# Designing a minibinder for a bacterial DUF2314 domain-containing protein

Target sequence: MNLRTAYLLLILLLCGASRAIAQDPQKPSPLAPNAPPDRSGQITSEQLRKFEEAIKPYVEKARKTWPDAKKRFLAGLPPKHVFTVTTRLYDSTGRFEQVFIEVKEIKDGKITGLIASDVEFISKYKYGDAYTFPETDLIDWTISKPDGTEEGNVVGNFLDTYKPD

Starting binder: DLADLIARNPGEDEFEVNFDKLSWKERSLLLLAWFNKRPVRIAGYEFVVGFTSDGNLILKRRERDDPDEPAFDLDE

Structure prediction before any mutation:
Amino acid sequence: MNLRTAYLLLILLLCGASRAIAQDPQKPSPLAPNAPPDRSGQITSEQLRKFEEAIKPYVEKARKTWPDAKKRFLAGLPPKHVFTVTTRLYDSTGRFEQVFIEVKEIKDGKITGLIASDVEFISKYKYGDAYTFPETDLIDWTISKPDGTEEGNVVGNFLDTYKPD
Amino acid sequence: DLADLIARNPGEDEFEVNFDKLSWKERSLLLLAWFNKRPVRIAGYEFVVGFTSDGNLILKRRERDDPDEPAFDLDE
């Protein structure tokens, strides 16, 4: 099934203020670059840091192709096409959770949609809640079609081949 | 390993674990489950996968009410 490839991810980049810590070439992009400023401390997992570095180009590609996907959504997608984006929820403690959002509206540089995945770590939100966030916080996008094919899912497709070491 | 940790603590609903100490097979499957928002099965229980801002793995046990959503099986 393509669920893992249709919805993704993450954490990596995100947020309009790029706060990559430029200290050590081995970990130039900490796991929580979008965390509240008070939570931008050192990341302790080297394997998760390596994963974040590995997906950065694909998150960037998802963001570069977003304007065309947005244009298609605004023009009206055919029936049973589902437009989904991936972003992260945060709480005041810096705990975070990746979620899928079924897009309902794009306006004024912001995406509004319905949370389309269970929310297990961030108690403020739940499946089905409306959520609005800046387009710049997008991690990935996917248009799922009724015949089972999809467009986008750039980060998800990369992850099908990722092997952590 | 994760299965031993979980089996030794049957009353715990949440585990925070050093991700770097896991095997590459465990890390691969956990990352994949996390990105697909799918549960993992470990030691006979199902867990949702998360990470702290510091990069530690969080496993939160869930009660499964719908058998139609398959979990990734870490016990294999």

All structures and effects on binding described here come from computer prediction, not laboratory measurement.

## Trial 1: Arg27Ile/Leu31Gln

Problem: Suppose Arg27Ile/Leu31Gln were present. Would the binder be predicted to bind more poorly?

Solution: Yes, far more poorly, so the starting binder remains the best design so far. Its second helix rests Arg27 against the target's Gln47 and Leu31 against the target's Phe51. The variant cannot be placed reliably. Polar glutamine may suit that aromatic ring poorly, though either swap could be responsible.

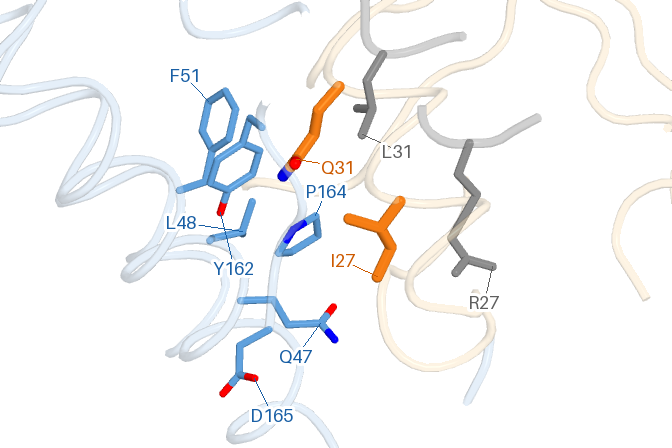
Leu31Gln and Arg27Ile near the target's Gln47 and Phe51, with old side chains gray, new ones orange and target residues blue. Each close-up shows one of several predicted models, with close polar atoms joined by dashes; a bond that most other predictions lack is treated as absent in the text.

## Trial 2: Thr52Val/Asp54Tyr

Problem: If Thr52Val/Asp54Tyr went in, would the modelled complex be more or less stable?

Solution: Less stable, and the pair is dropped. Thr52 only grazes the target's Phe96, but Asp54, in a loop, hydrogen-bonds through its backbone to the target's Thr44. The binder shifts, and neither replacement holds a lasting contact. Losing that loop anchor is a plausible cause.

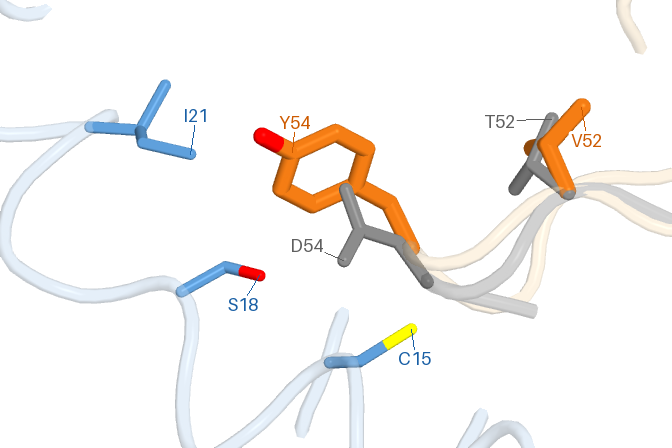
Asp54Tyr and Thr52Val, with the old binder laid onto the new pose, near the target's Cys15, Ser18 and Ile21.

## Trial 3: Phe35Arg/Arg38Ala

Problem: Phe35Arg/Arg38Ala would impair predicted recognition of the target. True?

Solution: True, and severely, so both are discarded. Helical Phe35 nestles against the target's Phe51 and Leu159 while its backbone bonds to Gln98; the binder's Arg38 has no lasting contact. No trustworthy arrangement emerges for the variant, perhaps because a charge now faces a greasy patch.

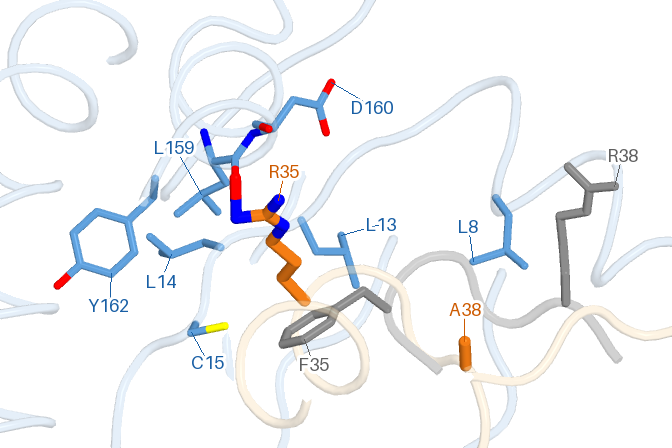
Phe35Arg and Arg38Ala, with target residues including Leu159, Asp160 and Tyr162.

## Trial 4: Phe19Leu/Arg27Glu/Phe35Met/Lys37Arg

Problem: Is Phe19Leu/Arg27Glu/Phe35Met/Lys37Arg a good or bad idea for binding?

Solution: A bad idea; predicted binding drops, and the set is left behind. The binder moves, and positions 19 and 27 lose their hold on the target's Gln47. Met35 meets the target's Phe51 and Tyr162 but lacks the bond to Gln98. Arg37, though still positive, loses Lys37's salt bridge to the target's Glu97. No single loss can take the blame.

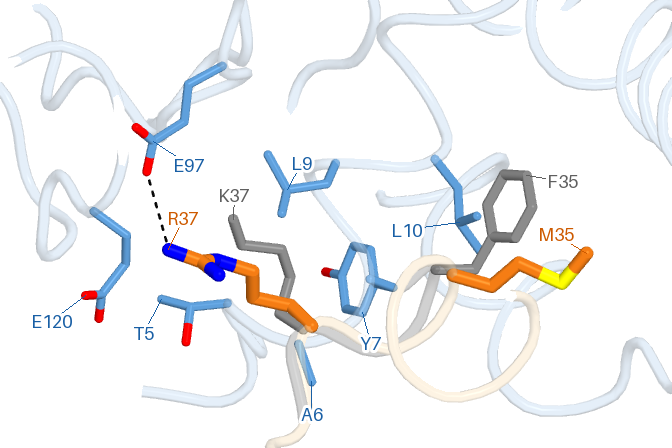
Phe35Met and Lys37Arg, with the old binder laid onto the new pose, and the target's Thr5, Ala6, Tyr7 and Glu97.

## Trial 5: Glu14Asp/Phe35Met

Problem: Going by predicted binding, keep or toss Glu14Asp/Phe35Met?

Solution: Toss; modelled binding worsens sharply, and the binder's position becomes uncertain. Glu14, on the first strand, forms a salt bridge with the target's Arg95, which the shorter aspartate may not reach. Methionine also removes the flat ring that Phe35 sets against the target's Phe51 and Leu159.

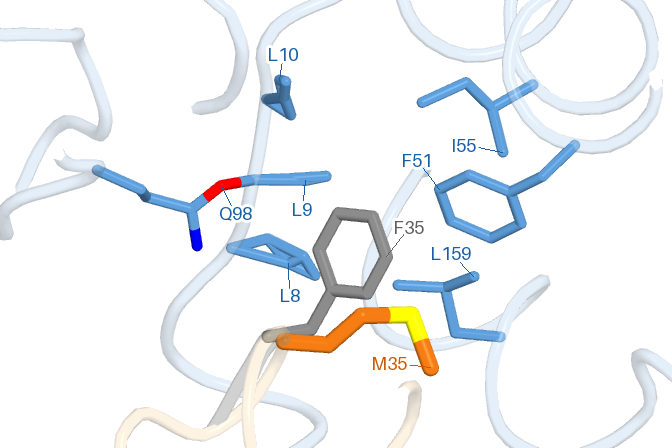
Phe35Met, laid onto the earlier design's pose, near the target's Phe51, Gln98 and Leu159.

## Trial 6: Val49Met/Gly55Asp

Problem: Does Val49Met/Gly55Asp favor binding or disfavor it?

Solution: It strongly disfavors predicted binding and is rejected. These strand residues make only glancing contact, Val49 with the target's Phe121 and Gly55 with its Ile43, Ser45 and Leu48. The variant finds no convincing fit, which such light contacts do not explain. Larger side chains might crowd the interface or disturb the binder's fold.

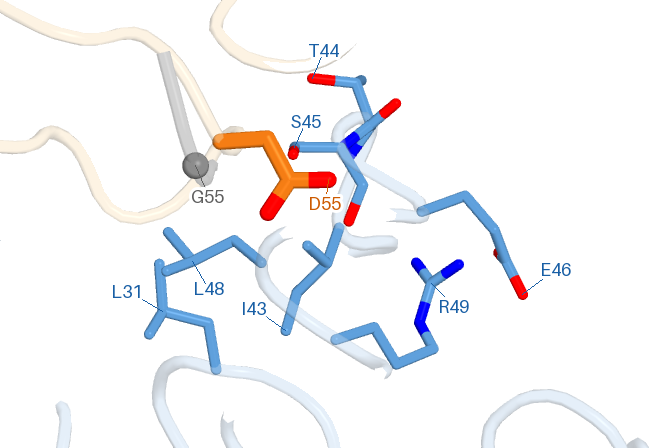
Gly55Asp, laid onto the earlier design's pose, beside the target's Ile43, Ser45 and Leu48.

## Trial 7: Phe19Glu/Ser53Gln

Problem: With Phe19Glu/Ser53Gln present, would this be a poorer binder?

Solution: Yes, a poorer one in the prediction, so the starting binder stays. Glu19 trades phenylalanine's contact with the target's Gln47 for a hydrogen bond to Ser45. As the binder shifts, its Asp20 loses its own bonds to the target's Ser45 and Glu46, so the new bond may come at a net cost. Loop position 53 only skims the target, before and after.

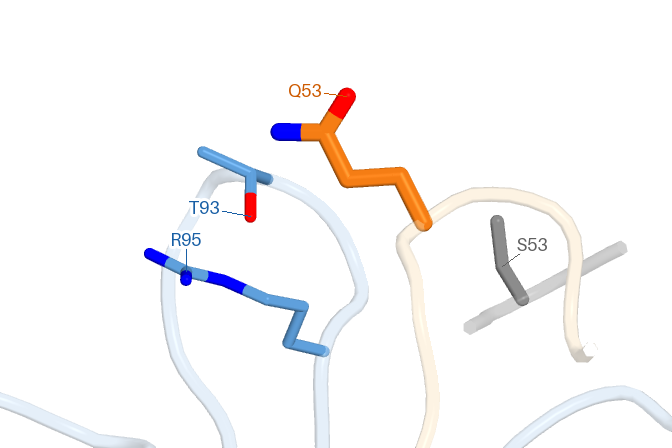
Ser53Gln, with the old binder laid onto the new pose, near the target's Thr93 and Arg95.

## Trial 8: Asn36Phe/Ser53Met

Problem: Would Asn36Phe/Ser53Met make the complex more or less stable?

Solution: More stable, as computed, and this becomes the best design so far. Asn36 merely brushes the target's Phe100, whereas Phe36 lies against its helix at Gly156 and Leu159. Met53 reaches the target's Tyr90 and Gly94, bonding backbone to backbone with the latter. The binder resettles, bringing its Trp34 against the target's Arg88. Both swaps turn marginal polar positions into nonpolar contacts, and either may help.

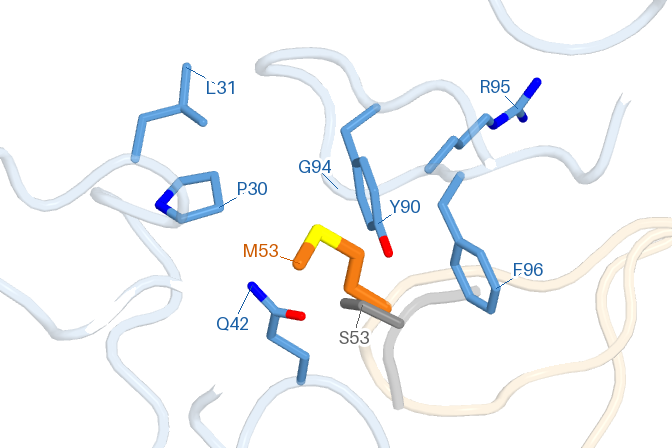
Ser53Met near the target's Tyr90, Gly94 and Phe96.

## Trial 9: Arg27Phe/Ile58Arg

Problem: True or false: Arg27Phe/Ile58Arg would impair recognition?

Solution: True; predicted recognition suffers badly, and neither swap is kept. Ile58, on the fourth strand, leans on the target's Arg95 and Phe121, so arginine here could put like charges together. Phe27 also removes the long polar side chain beside the target's Gln47. Without a dependable model of the complex, both explanations are tentative.

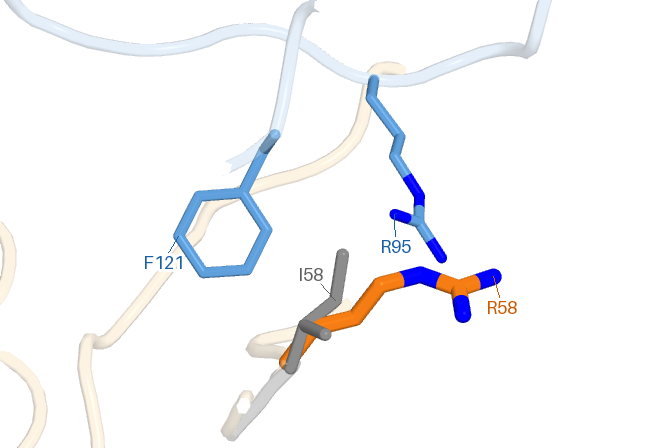
Ile58Arg, laid onto the earlier design's pose, beside the target's Arg95 and Phe121.

## Trial 10: Glu12Ala/Leu32Phe/Trp34Phe/Phe35His

Problem: Glu12Ala/Leu32Phe/Trp34Phe/Phe35His: good idea or bad idea?

Solution: Good idea; predicted affinity rises, and all four swaps enter the best design so far. Phe34 keeps tryptophan's contacts with the target's Phe51, Arg88 and Phe96, giving up Leu48 but adding Glu97 and Gln98. His35 stays against the target's Val155 and Leu159 and hydrogen-bonds to Gln98 through its side chain. A ring with polar atoms may suit this mixed surface.

Position 12 holds no contact either way, and Phe32 touches the target's Leu159 more lightly than leucine does. In the shifted complex, the binder's Arg62 gains a salt bridge to the target's Asp118. The credit belongs to the whole set.

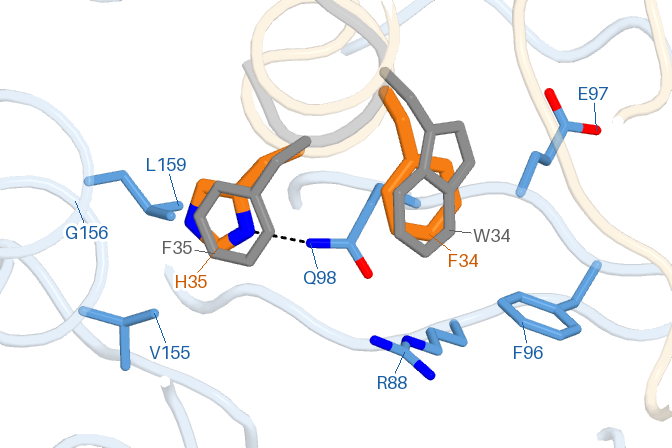
Phe35His and Trp34Phe among the target's Arg88, Phe96, Gln98, Val155 and Leu159.

## Trial 11: Arg27Tyr/Arg62Tyr

Problem: Binding-wise, should Arg27Tyr/Arg62Tyr be kept or tossed?

Solution: Tossed; computed binding is much worse. Tyr27 touches the target's Gln47 and Pro164 but lacks arginine's hydrogen bond to the Asp165 backbone. Tyr62 stays against the target's Glu120 but cannot form the salt bridge to Asp118. The binder also shifts. Removing positive charge beside these acidic residues probably hurts.

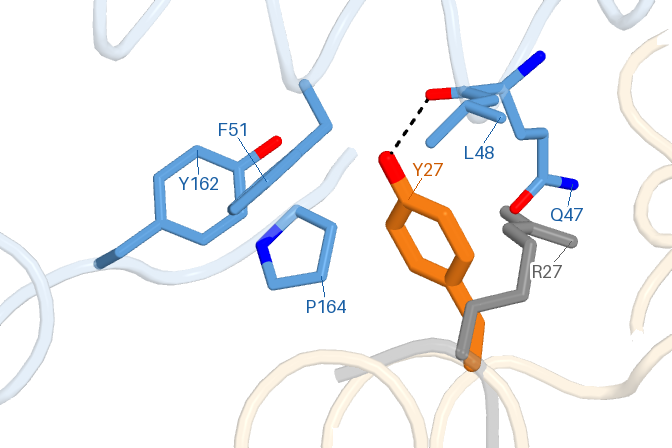
Arg27Tyr, with the old binder laid onto the new pose, near the target's Gln47 and Pro164.

## Trial 12: Phe19Trp/Phe34Ile

Problem: Is binding favored or disfavored by Phe19Trp/Phe34Ile?

Solution: Heavily disfavored, according to the prediction, so the pair is set aside. Phe34 spreads across the target's Phe51, Arg88 and Phe96 to Gln98, a surface that branched isoleucine may cover poorly. Tryptophan could also be too bulky where Phe19 meets the target's Gln47. Where the variant would sit is unresolved.

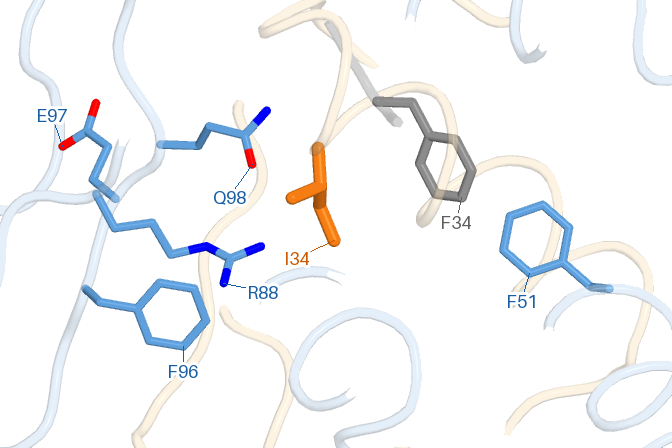
Phe34Ile with the target's Phe51, Arg88, Phe96, Glu97 and Gln98.

## Trial 13: Leu31Thr/Lys37Pro

Problem: Suppose the binder carried Leu31Thr/Lys37Pro. Would it bind more poorly?

Solution: No, it is predicted to be about as good, and the best design so far is unchanged. Thr31 keeps the target's Phe51 but loses Pro164. Pro37 gives up lysine's salt bridge to the target's Glu97 and its hydrogen bonds, lying instead along Gln98, Val99 and Phe100 as the binder shifts. Nonpolar contact may make up for the lost bonds.

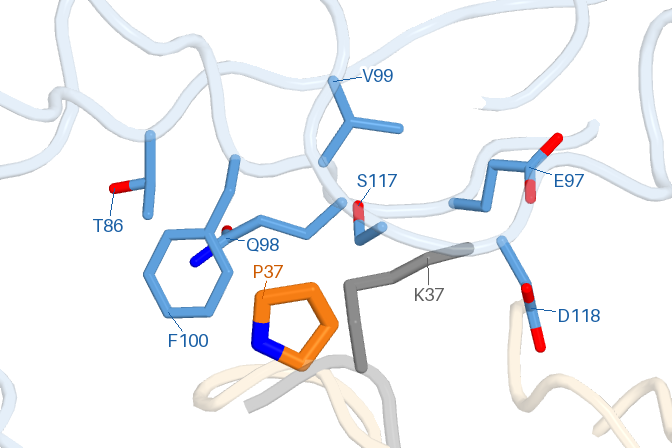
Lys37Pro beside the target's Glu97, Gln98, Val99 and Phe100.

## Trial 14: Arg61Lys/Glu69Ser

Problem: If Arg61Lys/Glu69Ser went in, would the complex gain or lose stability?

Solution: It is about equally stable in the model, and the swaps are not adopted. Position 61 grazes the target's Glu120 with either side chain. Ser69 removes a negative charge near the target's Asp118, while the binder's Arg27 loses its bond to the target's Asp165. These peripheral changes may be minor, or may cancel.

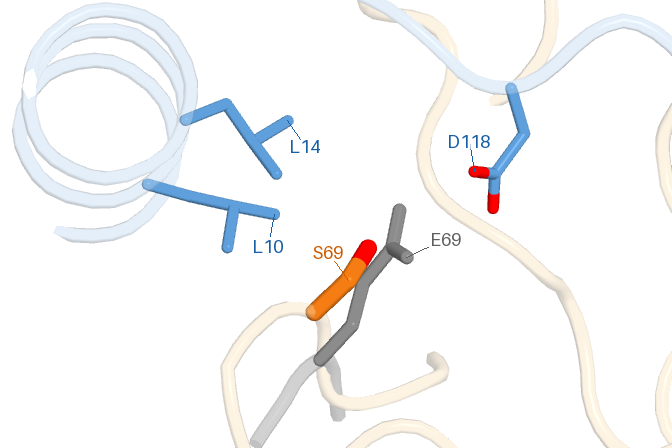
Glu69Ser with the target's Leu10, Leu14 and Asp118.

## Trial 15: Phe19Ser/Phe36Trp/Gly50Ile/Phe51Ile

Problem: Phe19Ser/Phe36Trp/Gly50Ile/Phe51Ile would impair recognition. Is that true?

Solution: True; the predicted loss is large, no credible complex forms, and the set is discarded. The binder's Phe51 contacts the target's Leu48 and Phe96 and pairs backbones with Phe96, so bulky Ile50 and ringless Ile51 might upset that strand pairing. Ser19 removes the ring beside the target's Gln47, and Trp36 may overfill the space by its Gly156 and Leu159. These effects cannot be separated.

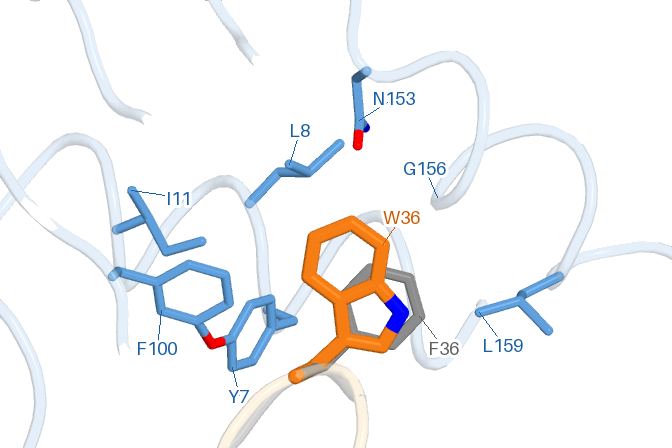
Phe36Trp, laid onto the earlier design's pose, near the target's Phe100, Gly156 and Leu159.

## Trial 16: Met53Gly/Ile58Leu

Problem: For binding, is Met53Gly/Ile58Leu a good idea or a bad one?

Solution: A good one; predicted affinity rises, and both swaps are kept. Gly53 gives up methionine's contact with the target's Tyr90 but restores the backbone bond to Gly94 seen in trial 8. Leu58 meets the target's Arg95 and Phe121 just as isoleucine does. The binder adjusts, regaining bonds from its His35 backbone to the target's Gln98 and from its Lys60 to the target's Glu120 backbone. Backbone fit may matter more at position 53 than side-chain size.

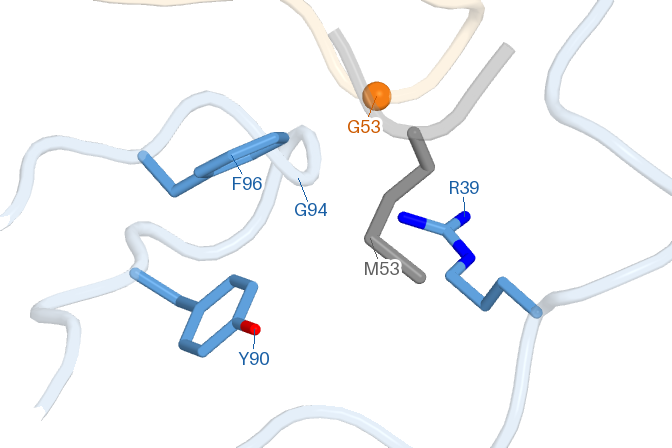
Met53Gly near the target's Tyr90, Gly94 and Phe96.

## The resulting design

The best design overall comes from trial 16. It carries Glu12Ala/Leu32Phe/Trp34Phe/Phe35His/Asn36Phe/Ser53Gly/Ile58Leu, has a confidently modelled interface, and is predicted to bind far better than the starting binder.

Final sequence: DLADLIARNPGADEFEVNFDKLSWKERSLLLFAFHFKRPVRIAGYEFVVGFTGDGNLLLKRRERDDPDEPAFDLDE

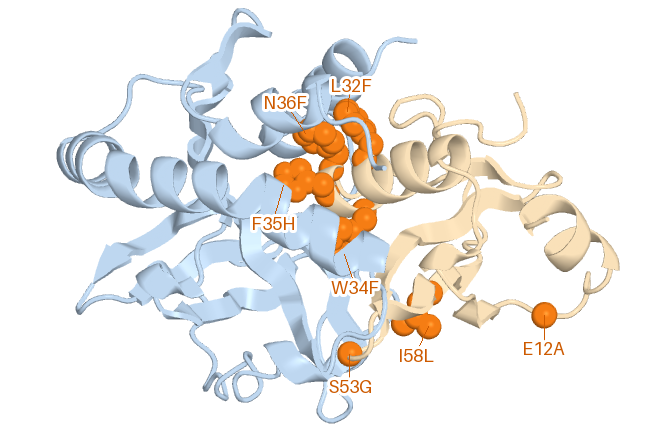
The whole final complex, with the target pale blue, the binder pale orange and side chains that differ from the start as orange spheres.

## What this target wants

Because swaps always come in groups, each preference is an inference. The predictions favor rings along the binder's second helix: Phe34 over the target's Arg88 and Phe96, His35 bonding to Gln98, and Phe36 against Gly156 and Leu159. They also favor backbone hydrogen bonds from the binder's Phe51, Gly53 and Asp54 to the target's Phe96, Gly94 and Thr44, with nonpolar Leu58 beside the target's Arg95 and Phe121.

Around this core, the favored designs keep Glu14 paired with the target's Arg95, and Phe19, Asp20 and Arg27 gathered at the target's Ser45 to Gln47. Lys37 pairs with the target's Glu97, although proline is tolerated there alongside Thr31. Binder positions 61 and 69 appear forgiving.

The predictions caution against replacing the binder's Phe19 or Arg27, since every variant that does so fares worse. They also discourage losing the ring at binder position 34, 35 or 51, putting arginine at 35 or 58, and enlarging Gly50 or Gly55.